Client: The target is a putative peptidoglycan binding protein from Rhodothalassium salexigens: MPRLATLSAHAKGLALCACLAFVAPSAAGFSDADGRFAVKGAGNMACSEFQETLGEKSVQFGVYAGWVAGYVTGLNQAETETYDLMGWHSVTSLLLAVDAYCSRVEDRPFHQAVGQVVALMGNDRLTAFSPSVTLGEGGEAVSVYAETVRRIKQKLKQRGFYDGAVNTEYDAATSEAIKAVQEQAQLRPTGLPDQPTLTALFLVD

The starting nanobody is: EVQLVESGGGLVQAGGSLRLSCVASGIKLRPGYSAWYRQPPGNERDWVATIEFFDPYYADSVKGRFTVSRDNAKNTLYLQMNSLEPEDTATYYCWDQYNRIWGQGTLVTVSS

This is the structural model for those sequences.
Amino acid sequence: MPRLATLSAHAKGLALCACLAFVAPSAAGFSDADGRFAVKGAGNMACSEFQETLGEKSVQFGVYAGWVAGYVTGLNQAETETYDLMGWHSVTSLLLAVDAYCSRVEDRPFHQAVGQVVALMGNDRLTAFSPSVTLGEGGEAVSVYAETVRRIKQKLKQRGFYDGAVNTEYDAATSEAIKAVQEQAQLRPTGLPDQPTLTALFLVD
Amino acid sequence: EVQLVESGGGLVQAGGSLRLSCVASGIKLRPGYSAWYRQPPGNERDWVATIEFFDPYYADSVKGRFTVSRDNAKNTLYLQMNSLEPEDTATYYCWDQYNRIWGQGTLVTVSS
Repeated sequence: MPRLATLSAHAKGLALCACLAFVAPSAAGFSDADGRFAVKGAGNMACSEFQETLGEKSVQFGVYAGWVAGYVTGLNQAETETYDLMGWHSVTSLLLAVDAYCSRVEDRPFHQAVGQVVALMGNDRLTAFSPSVTLGEGGEAVSVYAETVRRIKQKLKQRGFYDGAVNTEYDAATSEAIKAVQEQAQLRPTGLPDQPTLTALFLVD
Repeated sequence: EVQLVESGGGLVQAGGSLRLSCVASGIKLRPGYSAWYRQPPGNERDWVATIEFFDPYYADSVKGRFTVSRDNAKNTLYLQMNSLEPEDTATYYCWDQYNRIWGQGTLVTVSS
């Protein structure tokens, strides 16, 4: 009689819904017994107050940048199997993502916007130490993890821009492949993996 | 409606200056990804200048002569062009990478 199977599917759906109702705490760790926690400094400011600082390099902009850097550092220390939750993202790249998020939602505390952006973008973390390398010279120089260089090469190969070895060396072939990505995306054609380039490479198919 | 509108182009003698404006409407210019391009007559569109967040970058051909800036309160991107040369003759376009839109362009003609 098919009624038992139909009932089982309904019961499984209800049981699965009940089981899925339990959601693990966010990456920020545990609050008090009532789910409350203190927010320090700039995290208490409104999204709109943060966005007012984006016009110039200022002490006030630096306060928000420092807050985000501290927040991510705290998560890197608190989360298991995590060296850097935001491996290829600069603090400036995160602030730009927070600005975008703030523009799409009703005004809210800065800490909530940062938390949401980090949760959405933290899926490709570094799970182990990696040294940094500096690429290029002068004002166009870029600092990235050696592991990020390897992931850049892997992604370039997957997308058909690069057919060399997938390692941590930023060679001429890698630079040419990056320049091709930049030209296709209408970005500055530097051959260096700046933040707009990494966004185009890692977040756009 | 979403658009970028350039203005400030025109005819100028070599050695002169112009200031181009790009006013956004229907969108907010994002601080990190705004640029100027130019298309010389009969040629492809070339990159001129970018402002990434607070930092400006320039094509070699315009370094020291052009300055890019942004005014968030006016939702406007600027290009200050000094010491203009006949080779700077082009239609100048504003580009917003985040929204992936172009302006209509403004013609700059530099006479000898």

Where does it sit?

Consultant: Against target helices bearing F61, T92, L96, D99 and P196, and two target loops, L54 to K57 and Q186 to P189. Numbering is sequential along each chain, with no antibody scheme. Every structure and binding effect here is computed, not measured. Each round is compared with the reference, the best design so far.

Client: Binder F54, in CDR2, rests on the target's G55, E56, K57 and F61. Does F54->E strengthen the hold?

Consultant: No, predicted binding gets weaker, and no reliable pose emerges. The starting interface may be unable to spare that ring's packing.

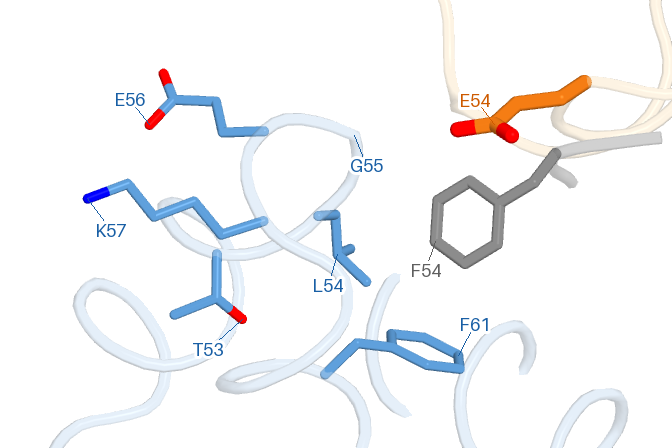
F54->E beside target E56, K57 and F61, with the old side chain gray, the new one orange and target residues blue. Each close-up shows one of several predicted models, with close polar atoms joined by dashes; a bond that most other predictions lack is treated as absent in the text.

Client: Q97, in CDR3, touches target L187. Is Q97->I beneficial, detrimental or neutral?

Consultant: Neutral, by prediction. Isoleucine meets the same leucine, and binder Y98 picks up target L96, to no net benefit.

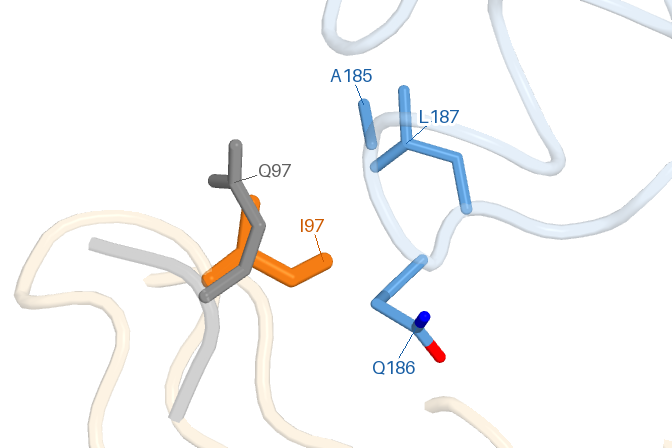
Q97->I near target A185, Q186 and L187.

Client: Y33, in CDR1, lies on target L96 and P196, and F53, in CDR2, on target L54, F61, T92 and L96. Where does Y33->A + F53->R land relative to the reference?

Consultant: Below it in the predictions, without a trustworthy pose. Removing one ring and putting a charge against a greasy surface could each hurt; their shares can't be separated.

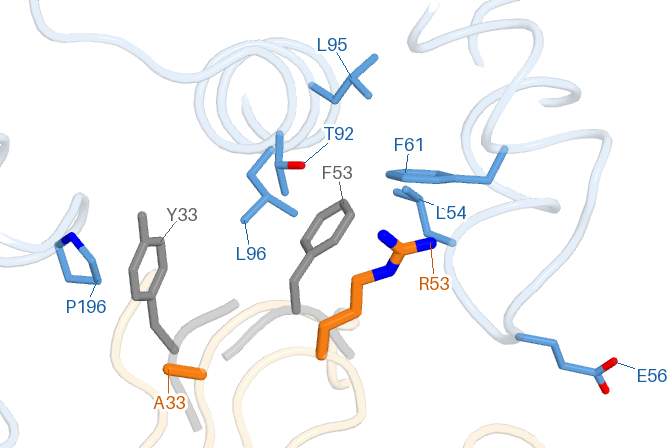
Y33->A + F53->R with target L54, F61, L96 and P196.

Client: Does Y33->H alone improve the fit against target L96 and P196?

Consultant: No, modelled binding is about unchanged. Histidine keeps P196 and lets go of L96, so a smaller ring seems adequate.

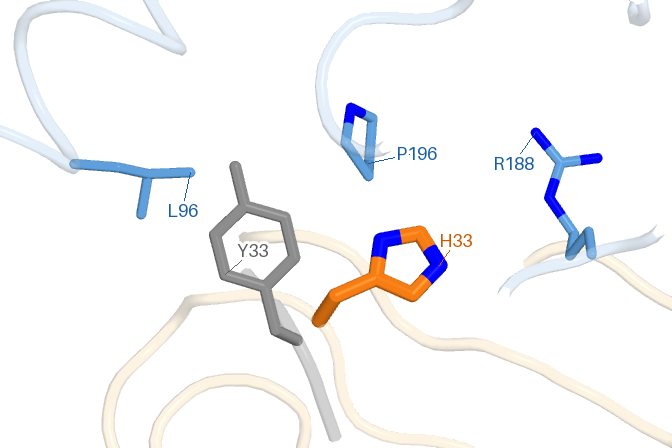
Y33->H near target L96, R188 and P196.

Client: Binder Y57, in CDR2, leans on target E140 and R188. Which way, if any, would Y57->E move binding?

Consultant: Downward, the predictions say, and the pose becomes uncertain. Glutamate might pair with R188, but it gives up the ring and approaches the acidic E140.

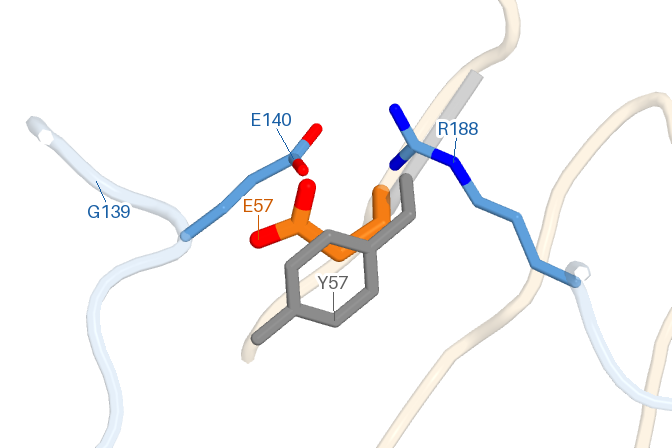
Y57->E beside target E140 and R188.

Client: Would the opposite charge between those two residues, Y57->R, compromise the hold?

Consultant: Yes, that is the prediction, again with no dependable pose. Since both charges lose, the tyrosine's flat packing is probably what counts.

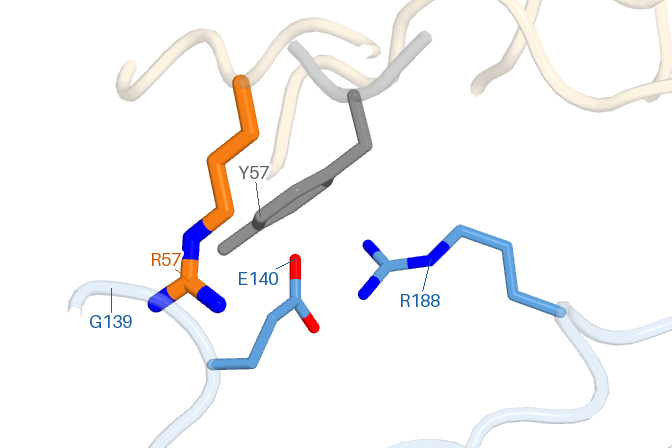
Y57->R beside target E140 and R188.

Client: Does F54->Y + Y57->T strengthen binding? That alters the rings lying on the target's G55 to K57 stretch and its R188.

Consultant: No, computed binding weakens, with no convincing pose. Losing Y57 would fit the previous rounds, though the added hydroxyl at 54 could also contribute.

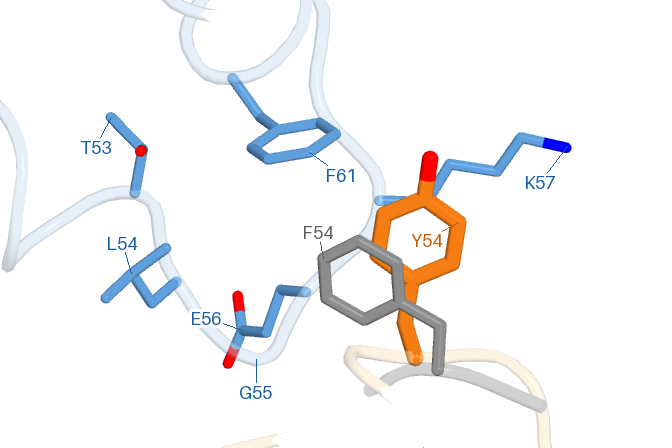
F54->Y near target E56, K57 and F61.

Client: E52, in CDR2, forms a salt bridge with target R188 and touches P196, close to the like-charged D194. How would you label E52->Y?

Consultant: Beneficial, by a large predicted margin, and it becomes the reference. Tyrosine lies against target L96, Q195 and P196. Binder Y33 gains target L187 and a hydrogen bond to the R188 backbone, while binder T50, Y57 and Q97 each shed a contact. Filling this patch and removing the repulsion apparently outweigh the salt bridge.

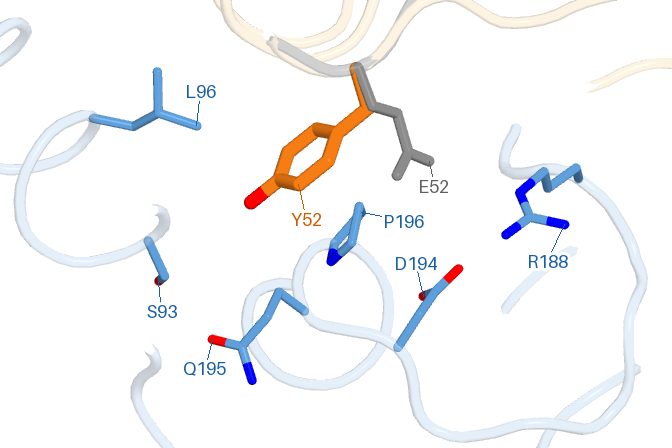
E52->Y among target L96, R188, D194, Q195 and P196.

Client: R30, in CDR1, has a salt bridge to target D99, and binder F54 covers target L54 to K57 and F61. Where does R30->S + F54->D land?

Consultant: On par in the predictions, so the reference stays. Serine makes no lasting contact, but aspartate forms a salt bridge with target K57 and a hydrogen bond to its backbone, which may offset the losses. An acid can evidently fit at 54, perhaps because it is shorter than glutamate or because Y52 now steadies the interface.

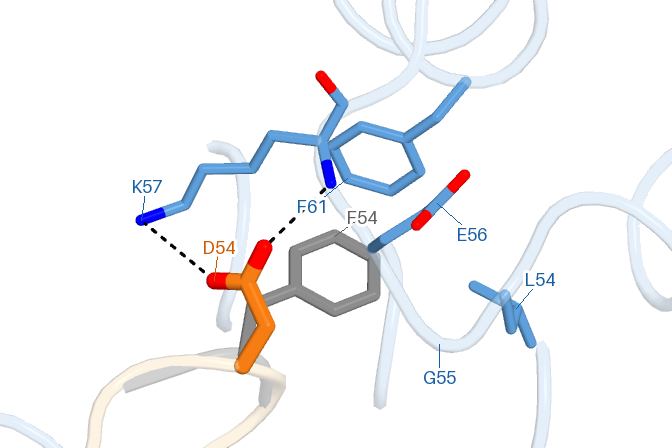
F54->D beside target E56, K57 and F61.

Client: Binder S34 has no stable contact, while Y52 meets target L96, Q195 and P196. Does S34->M + Y52->E improve complementarity?

Consultant: No, predicted binding worsens sharply. Glutamate retains only P196, and methionine makes no stable contact either. Losing the tyrosine is the likely cause, though an indirect cost from M34 is possible.

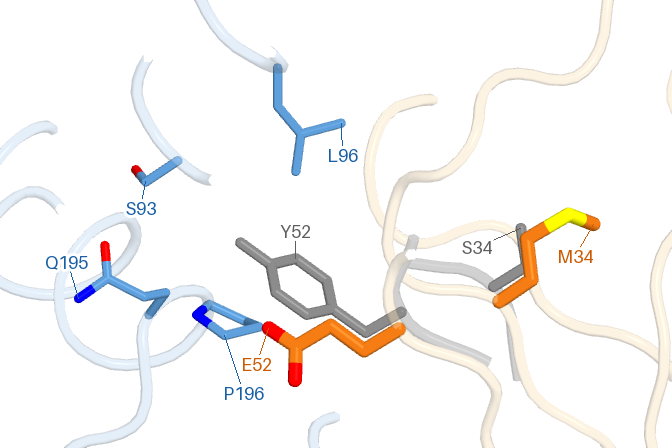
S34->M + Y52->E with target L96, Q195 and P196.

Client: Binder F53 sits on target L54, F61, T92 and L96. In what direction would F53->L move binding?

Consultant: Upward in the model, making this the new reference. Leucine keeps F61 and T92, and binder Y52 now also reaches T92. The smaller hydrophobe may let the pair settle better, but its own reduced contacts don't explain the gain.

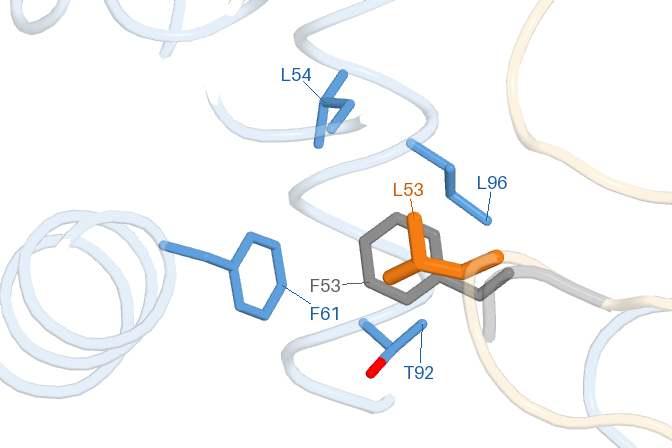
F53->L among target L54, F61, T92 and L96.

Client: Would Y52->E + Q97->I compromise the hold? The tyrosine touches target T92, L96, Q195 and P196, and the glutamine L187.

Consultant: Yes, it is expected to. Glutamate regains the R188 salt bridge but sits near D194 again, and isoleucine keeps L187. Q97->I was neutral earlier, which points to position 52.

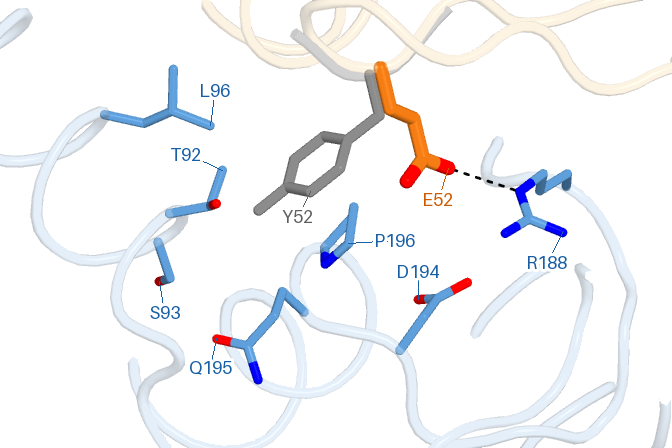
Y52->E near target L96, R188, D194 and P196.

Client: G32, in CDR1, only grazes target L96. Does G32->Y strengthen binding?

Consultant: No, predicted binding stays roughly where it was, so it isn't kept. The ring merely brushes target L96, P196 and T199. Binder Q97 gains a hydrogen bond to the target's A185 backbone, while binder P31 loses target D99.

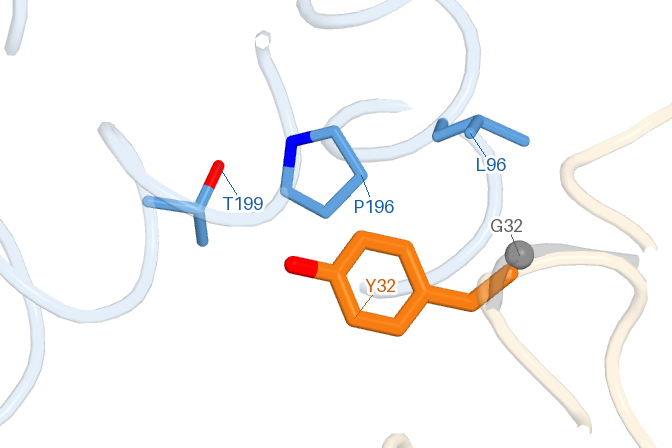
G32->Y near target L96, P196 and T199.

Client: What label fits G32->Y + Y52->E, changing both that glycine by target L96 and the tyrosine spanning T92, L96, Q195 and P196?

Consultant: Detrimental, as computed. Y32 now presses on target L96, D99 and A100, hydrogen bonding to the last two, but E52 holds only P196. A ring at 32 apparently can't replace the one at 52.

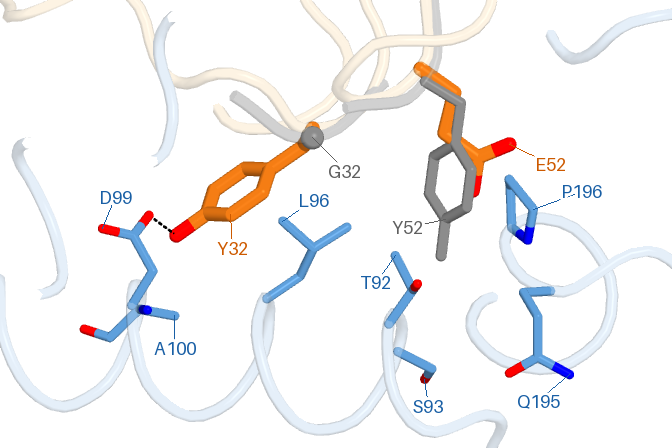
G32->Y + Y52->E with target L96, D99, A100 and P196.

Client: Where does Y52->M land, offering that same target patch a flexible hydrophobe?

Consultant: Below the reference, by prediction. Methionine reaches only P196, and binder L53 trades target T92 for L54. Hydrophobicity without the ring's breadth seems insufficient.

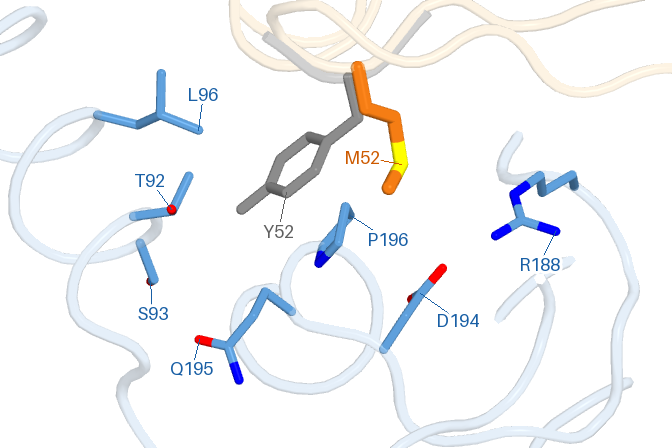
Y52->M near target T92, L96, Q195 and P196.

Client: Does Y52->K improve the fit there, with target D194 nearby?

Consultant: No, modelled binding is far worse, with no credible pose. Lysine probably loses the ring's packing while bringing positive charge near target R188.

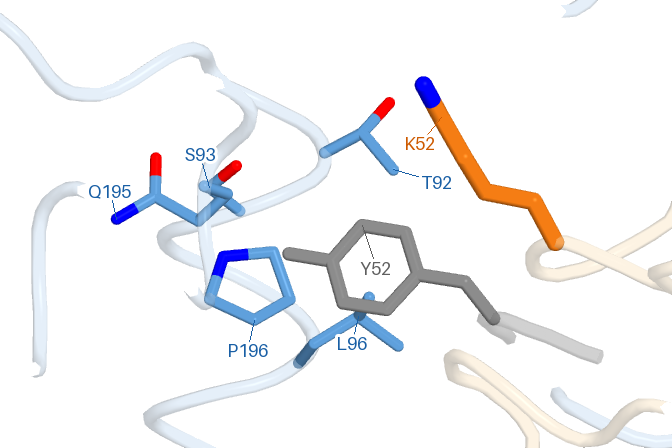
Y52->K near target T92, L96, Q195 and P196.

Client: Binder G32 skims target L96, and Q97 rests on target L187. Which way would G32->Y + Q97->L move binding?

Consultant: Upward in the predictions, and both mutations enter the reference. Y32 settles on L96, while L97 lightly touches target A185 and L187. G32->Y alone was neutral, so leucine or the combination may matter, but Q97->L is never tested alone and its faint contacts explain little.

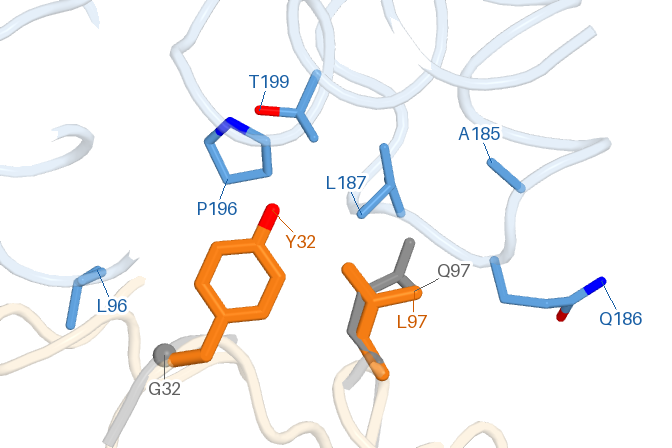
G32->Y + Q97->L with target L96, A185 and L187.

Client: Would Y52->Q, an uncharged polar residue on the target's T92, L96, Q195 and P196 patch, compromise the hold?

Consultant: Yes, the predicted hold loosens. Glutamine keeps just P196, and binder L53 slips off target T92. Avoiding charge is apparently not enough without the ring.

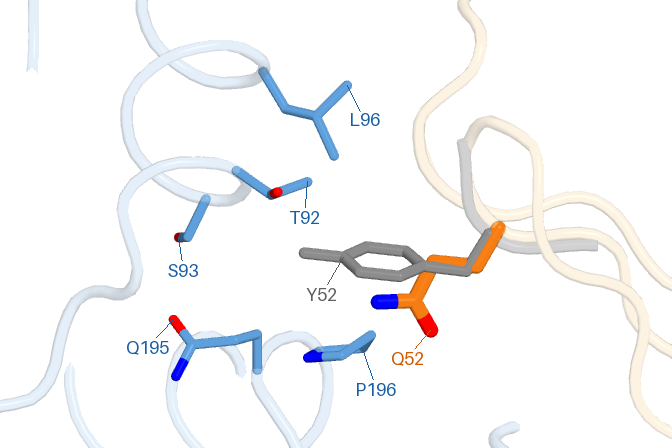
Y52->Q near target T92, L96, Q195 and P196.

Client: Which design is best overall?

Consultant: The one carrying G32->Y + E52->Y + F53->L + Q97->L, predicted to bind far better than the start, with a confidently modelled interface: EVQLVESGGGLVQAGGSLRLSCVASGIKLRPYYSAWYRQPPGNERDWVATIYLFDPYYADSVKGRFTVSRDNAKNTLYLQMNSLEPEDTATYYCWDLYNRIWGQGTLVTVSS

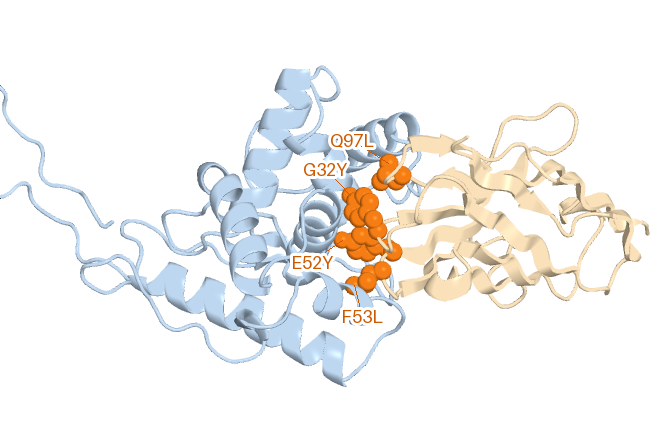
The final complex, with the target pale blue, the binder pale orange and the changed side chains as orange spheres.

Client: So what does this target want from a binder?

Consultant: Above all, the predictions favor tyrosine at binder position 52, spanning target T92, L96, Q195 and P196. Beside it they prefer leucine to phenylalanine at 53, against target F61 and T92. They favor keeping binder Y57 on target R188 and a ring at 33 on target P196, with Y32 and L97 added as a pair.

Binder F54 packs the target's E56 and K57 loop, although aspartate is tolerated alongside R30->S in a design with Y52. The framework contacts of binder Y37, W47 and W102 with target Q186 to P189 persist, but go untested.

The predictions argue against glutamate, lysine, methionine or glutamine at 52, either charge at 57, and Y33->A + F53->R together. At the center of this site, they reward well-fitted packing over a salt bridge.